# Mutations in a minibinder modelled against a cyanobacterial antitoxin

The target is the antitoxin component of a toxin-antitoxin system from Cyanophyceae, or possibly one domain of it.

Target sequence: MANKKYQSIKEIAQRFDLDKTDVKHLFGISESTQFRYEKQNPILKDAVVDRLERFNRITKLALELFEDEVETKRWLSTPKTALSGETPLMALATDAGAKKVEAMLYRAEYGMFG

Starting minibinder, 82 residues: MKKITPEARRRLREIADRIERGEGNAAELVDEAIEIYREYMPEAADDLQDLFGGFNNEQMRRYAHVSARIIRRFLRRLEAMQ

The two are predicted to dock like this:
């Protein structure tokens, strides 16, 4: 029973203040599809679930490091030179960006070699 | 691995304390910690730079508690390796 429904995307969007453009960028769901999904609350396709799970894993790691939701959300929304001016939150839309953000957080929390 | 001097160790502790107390320019203090770590533990310097690089004083003050904790954590790890 591990099927994820669109409600999970809505909850994340509310928590991280994501608009429809952000949800499209992060999860690959067009705005028209988001409108339908808000009414239907369907089971998400595997590719969307994979992006959701990655997003949740990395944002949880950020919360563990910063230990404050306000500071975490602010850090995630602040452009980084290390990300060529992109915010960590938007960098989660790609494998390469997510990998960089995850590494930043993991090494700071768990150590140089871990 | 280059062994950290007592002076550098004391300075890193002082930097973390001053950041957490809101004393001085937080961005400059973090930058100084990065430069000390670059000499003794380059990975720590890279990690701090990635997290907080480019922040001005106002931005860096918001992360005073967490940045001080990270600076102290890296020092403990460095000392444990030596």
């Amino acid at each position: 029973m591990a099927n994820k429904k669109y409600q999970s995307i809505k909850e994340i969007a509310q928590r991280f203040d994501l608009d429809k453009t952000d949800v499209k960028h992060l999860f690959g769901i067009s705005e028209s599809t988001q409108f339908r999904y808000e009414k239907q609350n369907p089971i998400l396709k595997d590719a969307v679930v994979d992006r959701l799970e990655r997003f949740n894993r990395i944002t949880k790691l950020a919360l563990e490091l910063f230990e404050d939701e306000v500071e975490t959300k602010r850090w995630l929304s602040t452009p980084k030179t290390a990300l060529s001016g992109e915010t960590p939150l938007m960098a989660l839309a790609t494998d390469a960006g997510a990998k960089k953000v995850e590494a930043m957080l993991y090494r700071a929390e768990y150590g140089m070699f871990g | 691995m280059k062994k950290i001097t007592p002076e550098a160790r004391r300075r890193l502790r002082e930097i973390a304390d001053r950041i957490e107390r809101g004393e001085g320019n937080a961005a400059e203090l973090v930058d100084e910690a990065i430069e000390i770590y670059r000499e003794y533990m380059p990975e720590a310097a890279d990690d701090l730079q990635d997290l907080f690089g480019g922040f001005n004083n106002e931005q860096m003050r918001r992360y005073a508690h967490v940045s001080a904790r990270i600076i102290r954590r890296f020092l403990r790890r460095l000392e444990a390796m030596q």

The site spans helices and loops. It combines the target's hydrophobic L65, F66, W75, M104 and A108 with charged residues such as E71, R74, R107 and E109, and extends into the C-terminal loop around G111 and M112. The binder meets it mainly through helices 3 and 5 and loop residues between them. All structures and outcomes here are computed predictions, not laboratory measurements. Each trial mutates the incumbent, the best design so far, and is compared with it.

## Trial 1: I70->M

Binder I70, in helix 5, rests against target L65. The I70->M variant is predicted to perform worse than the incumbent. Methionine contacts target A108 instead, the binder shifts, and its D50 loses a salt bridge to target R107. The longer, unbranched chain may seat the helix less well.

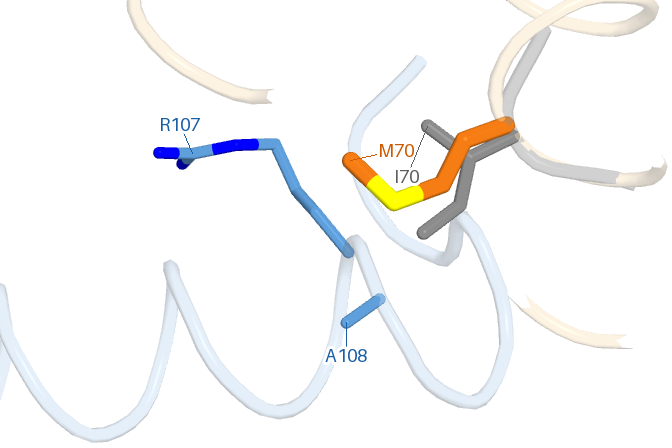
I70->M near target R107 and A108, with the old binder laid onto the new pose, the old side chain gray, the new one orange and target residues blue. These views use one predicted model apiece and draw its polar contacts as dashes; some don't hold up in repeat predictions, and the text doesn't count them.

## Trial 2: R73->M

Binder R73, also in helix 5, hydrogen bonds to the backbone of target A108 and forms a salt bridge with target E109. Introduced into the incumbent, R73->M produces a large loss in predicted binding. No reliable bound arrangement emerges. Methionine cannot reproduce either polar interaction, and the starting design may depend on them.

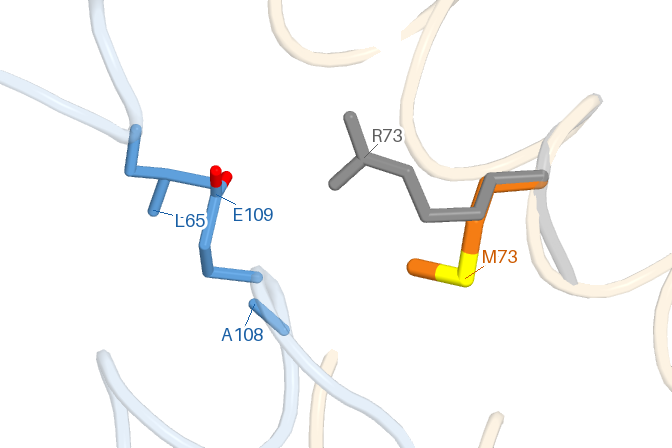
R73->M, laid onto the earlier pose, with target L65, A108 and E109.

## Trial 3: L51->V and R73->H

Binder L51, in helix 3, touches target L65, W75 and M104 and makes a backbone hydrogen bond to W75. It becomes valine, while binder R73, the partner of target A108 and E109, becomes histidine. In the model, the variant seems to bind far less strongly than the incumbent. It cannot be placed on the target with confidence. Both replacements are shorter and may fail to reach their partners, but their effects cannot be separated.

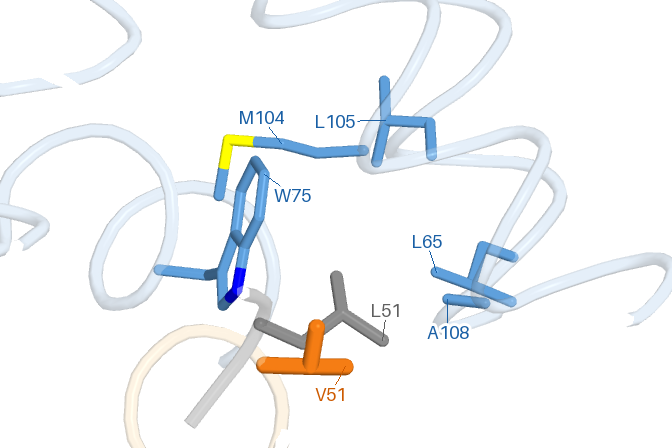
L51->V with target L65, W75, M104, L105 and A108.

## Trial 4: R77->D

Binder R77, late in helix 5, lies against target G111 and hydrogen bonds to the backbone of target E109. In the R77->D variant, predicted recognition of the target is better, and it becomes the incumbent. Aspartate contacts target G111 and F113 and hydrogen bonds to the backbone of M112. Its short carboxylate side chain can accept a bond from a backbone amide, which probably suits this loop better than the long, hydrogen-donating arginine.

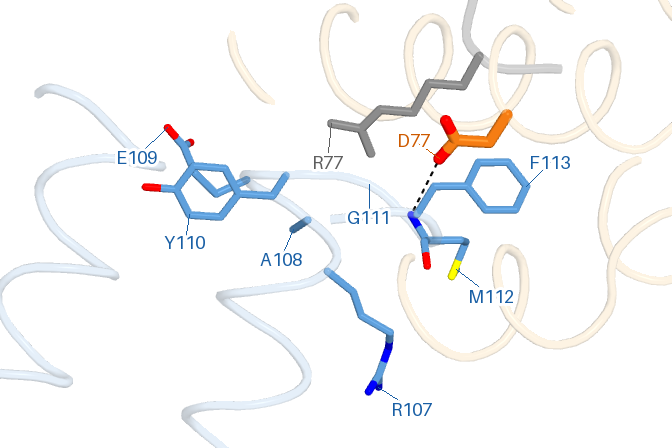
R77->D beside the target segment from R107 to F113.

## Trial 5: H65->Y and D77->M

Binder H65, in helix 5, only grazes target E67, while binder D77 engages target G111, M112 and F113. Once H65->Y and D77->M are in the sequence, affinity is expected to be much lower. Tyrosine remains peripheral, and methionine keeps only the contact with target G111. The missing backbone hydrogen bond is a plausible cause, although neither mutation is tested alone.

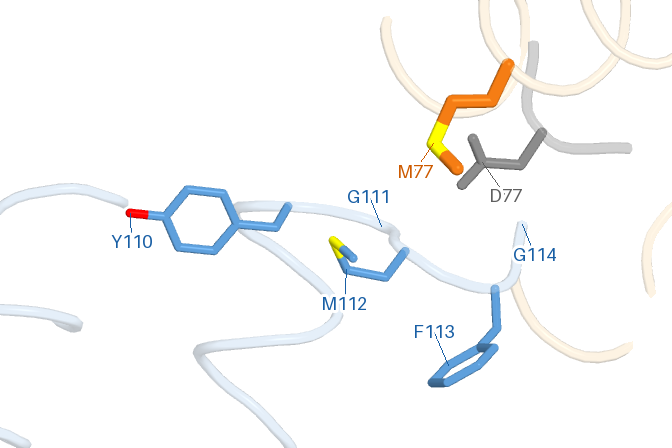
D77->M beside the target segment from Y110 to G114.

## Trial 6: R69->F

Binder R69, in helix 5, hydrogen bonds to the backbone of target L65 and pairs with the charge of target E67. The R69->F variant, set against the incumbent, is a much weaker binder in the prediction. It docks differently, with phenylalanine against target G111. The arginine's polar contacts may help to orient the helix.

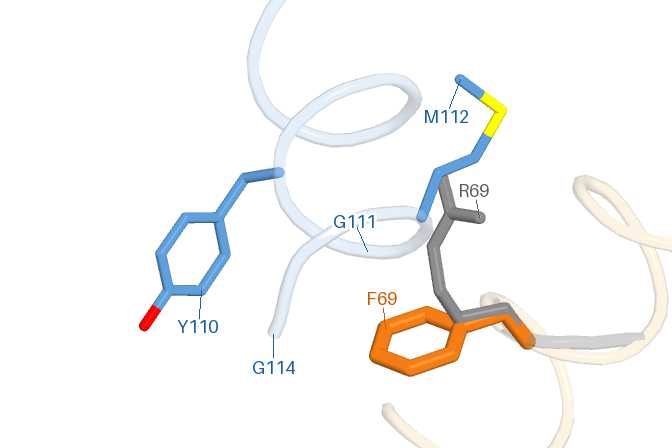
R69->F with target Y110, G111, M112 and G114, the old binder laid onto the new pose.

## Trial 7: D47->Y and I70->Y

Binder D47, in helix 3, forms a salt bridge with target R107, and binder I70 now touches target L65 and A108. With tyrosine at both positions, the variant is predicted to perform far worse than the incumbent. No dependable pose results. Crowding by two large rings, loss of the charge pair, or both could be responsible.

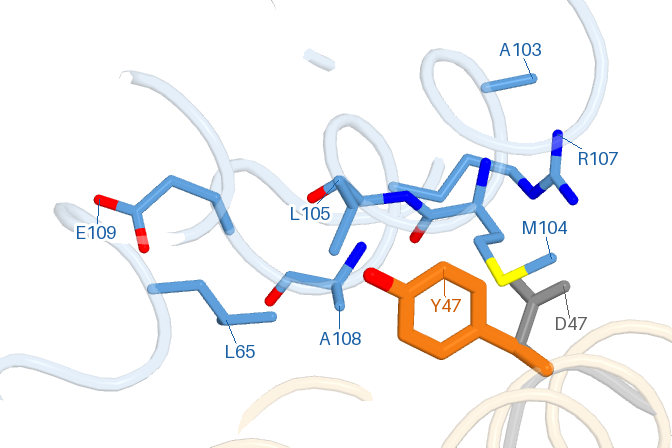
D47->Y, laid onto the earlier pose, with target residues including L65, M104, R107 and A108.

## Trial 8: M41->W and A44->V

Binder M41, in a loop, contacts target M112, which binder A44 in helix 3 scarcely reaches. Introduced together, M41->W and A44->V produce a loss in predicted binding relative to the incumbent. Both new side chains touch target M112, and tryptophan also reaches F113. Elsewhere, binder D50 changes partners and binder L51 loses its backbone hydrogen bond to target W75, suggesting that the added bulk disturbs helix 3.

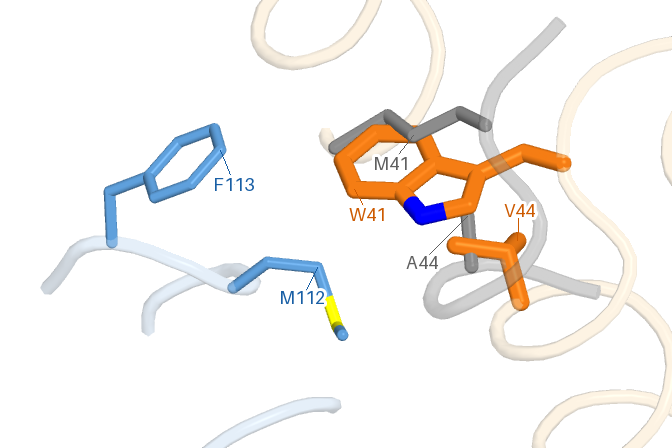
M41->W and A44->V with target M112 and F113.

## Trial 9: D77->L

Binder D77 sits against target G111 and F113 and bonds to the M112 backbone. The D77->L variant seems, by computation, to bind much less strongly than the incumbent. Leucine touches target M112 and F113 but makes no hydrogen bond. Because it roughly resembles aspartate in shape, the result points to the carboxylate as the useful feature.

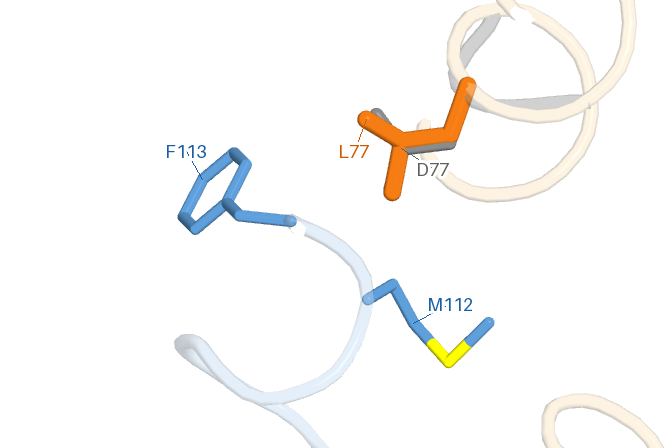
D77->L with target M112 and F113, the old binder laid onto the new pose.

## Trial 10: D47->W

Binder D47 lies along target R107 and pairs with its positive charge. In the D47->W variant, modelled recognition is far poorer than in the incumbent. Tryptophan contacts target L65, M104 and A108 and hydrogen bonds to the M104 backbone. However, the salt bridge disappears, as do hydrogen bonds from binder L51 and Y63 to target K80 and E71, respectively. The new hydrophobic contact apparently cannot repay these losses.

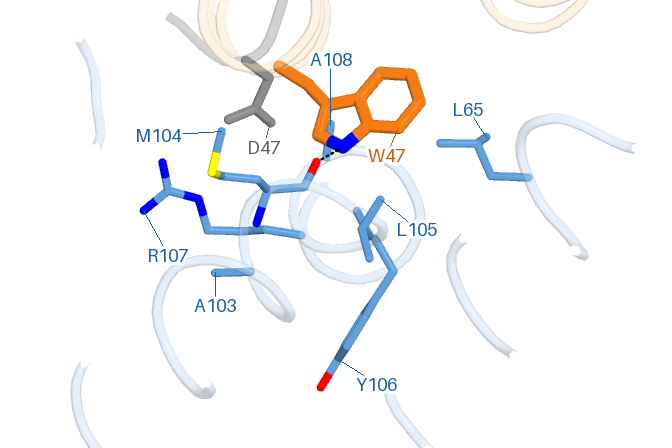
D47->W with target L65 and the segment from A103 to A108.

## Trial 11: R73->L

Binder R73 now touches target E109, Y110 and G111 and bonds to the A108 backbone. Once R73->L is in the sequence, affinity is predicted to be higher, and the variant becomes the incumbent. Leucine lies against target Y110 and G111, while binder D50 gains backbone hydrogen bonds to target W75 and K80.

The contrast with methionine in trial 2 may reflect leucine's more compact shape. Context may also matter: with D77 in the binder, R73 already lacks its salt bridge to target E109, so there is less to lose.

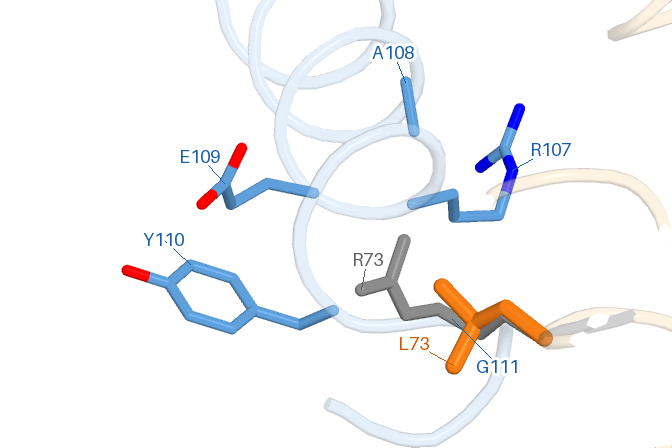
R73->L with target R107 to G111, the old binder laid onto the new pose.

## Trial 12: R62->P and Y63->L

In the binder loop before helix 5, R62 forms a salt bridge with target D68, and Y63 touches target F66 and hydrogen bonds to its backbone. The variant with R62->P and Y63->L, set against the incumbent, is a stronger predicted binder, and both mutations are carried forward. Proline rests on target D68, leucine meets target F66 and E71, and binder L51 gains contact with target F66 and W75. A stiffer, less bulky loop may let the hydrophobic surfaces fit together, but the credit belongs to the pair.

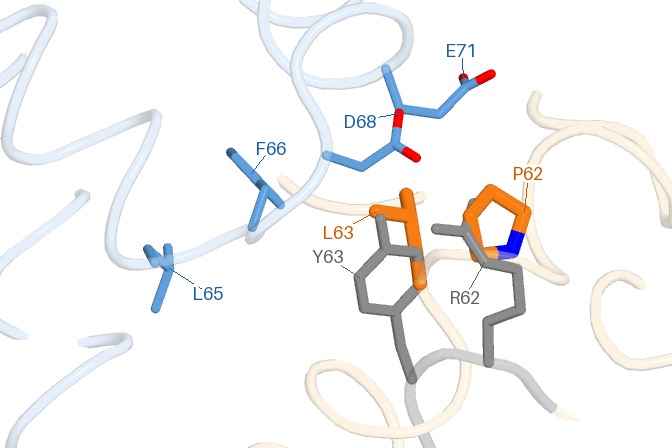
R62->P and Y63->L with target L65, F66, D68 and E71.

## Trial 13: L51->I and L73->F

Binder L51 contacts target F66, W75 and A108, and binder L73 contacts target Y110 and G111. With L51->I and L73->F, the variant is computed to perform far worse than the incumbent. Phenylalanine keeps the same partners, whereas isoleucine trades packing against target W75 for a backbone hydrogen bond. Binder D50 loses interactions with target W75, K80 and T81. Altered branching next to that aspartate could explain this, though the larger ring may contribute.

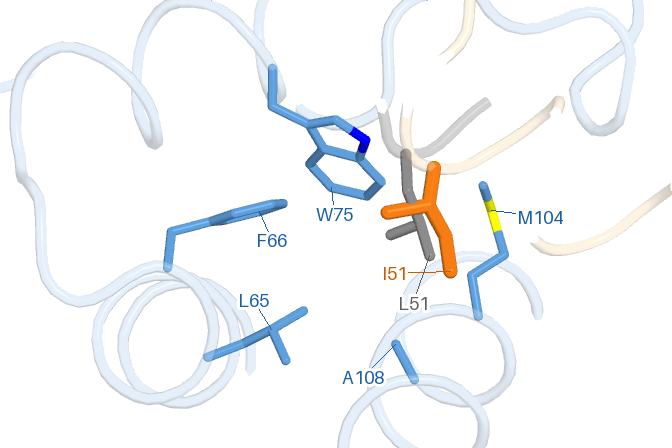
L51->I with target L65, F66, W75, M104 and A108.

## Trial 14: R76->L

Binder R76, in helix 5, hydrogen bonds to the backbone of target Y110. Introduced into the incumbent, R76->L produces essentially no net change in predicted binding and is not retained. Leucine finds no consistent partner on the target, so the arginine's bond probably adds little.

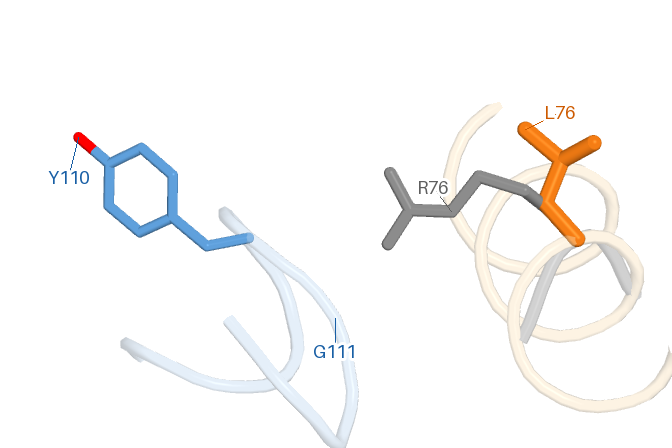
R76->L with target Y110 and G111.

## Trial 15: I70->L

Binder I70 now rests on target A108. In the model, the I70->L variant seems to bind less strongly than the incumbent. Leucine keeps that contact, and binder R69 gains hydrogen bonds to the backbone of target A108 and E109. The contacts do not explain the decline.

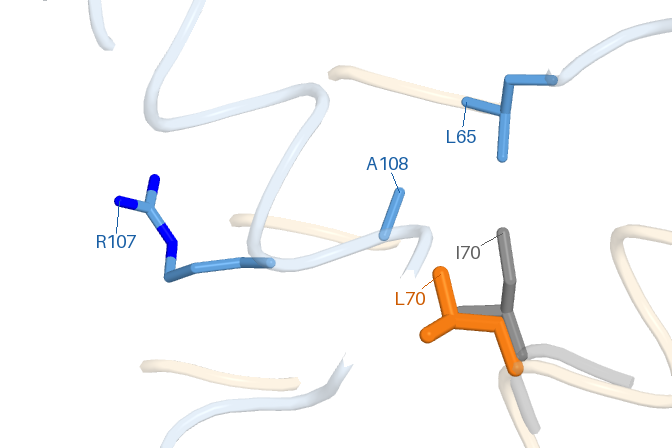
I70->L with target L65, R107 and A108.

## Trial 16: D77->F

Binder D77 still touches target G111 and F113 and bonds to the M112 backbone. In the D77->F variant, predicted recognition is much poorer than in the incumbent. Phenylalanine touches all three residues but lacks the hydrogen bond, again suggesting that nonpolar contact cannot replace it.

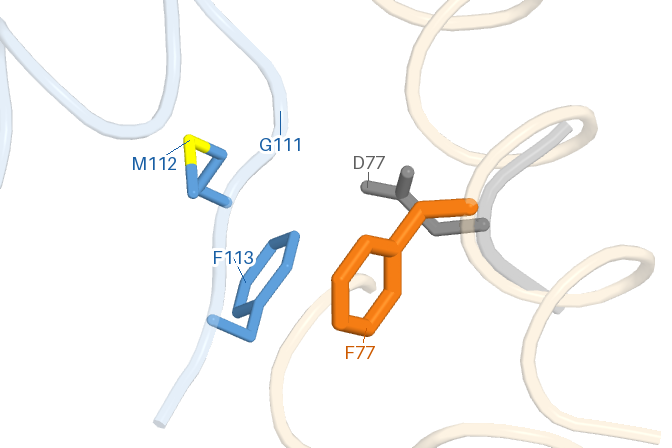
D77->F with target G111, M112 and F113.

## The resulting design and the target's preferences

The best design is the trial 12 variant, which carries R62->P, Y63->L, R73->L and R77->D. Its predicted binding is far better than that of the starting design, and its interface is modelled with confidence.

Final sequence: MKKITPEARRRLREIADRIERGEGNAAELVDEAIEIYREYMPEAADDLQDLFGGFNNEQMRPLAHVSARIIRLFLRDLEAMQ

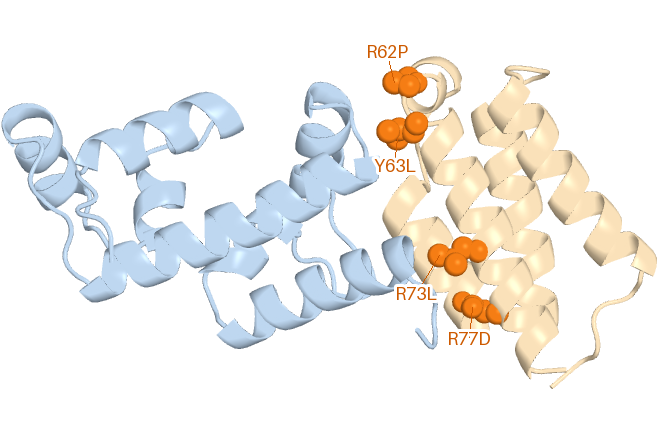
The final complex, with the target pale blue, the binder pale orange and side chains that differ from the start as orange spheres.

The predictions favor moderately sized aliphatic side chains against the target's hydrophobic surface. Binder L51 covers target F66, W75 and A108, supported by binder V66 and I70, with isoleucine preferred to leucine or methionine at position 70. Binder P62 and L63 are favored as a pair. Binder L73 suits target Y110 and G111, at least when the binder also carries D77.

They also favor specific polar groups around this core: binder D77 at the backbone of target M112, binder D47 opposite target R107, and binder D50 along the target loop from K80 to A82. Arginine is preferred to phenylalanine at binder position 69, where it ends up paired with target E109, whereas binder R76 appears dispensable.

The changes to avoid, according to the predictions, are hydrophobic replacements of binder D47, R69 or D77, and added bulk at binder positions 41 and 44 together. A larger side chain that touches more of this target can still weaken predicted binding when it displaces a well-placed polar contact.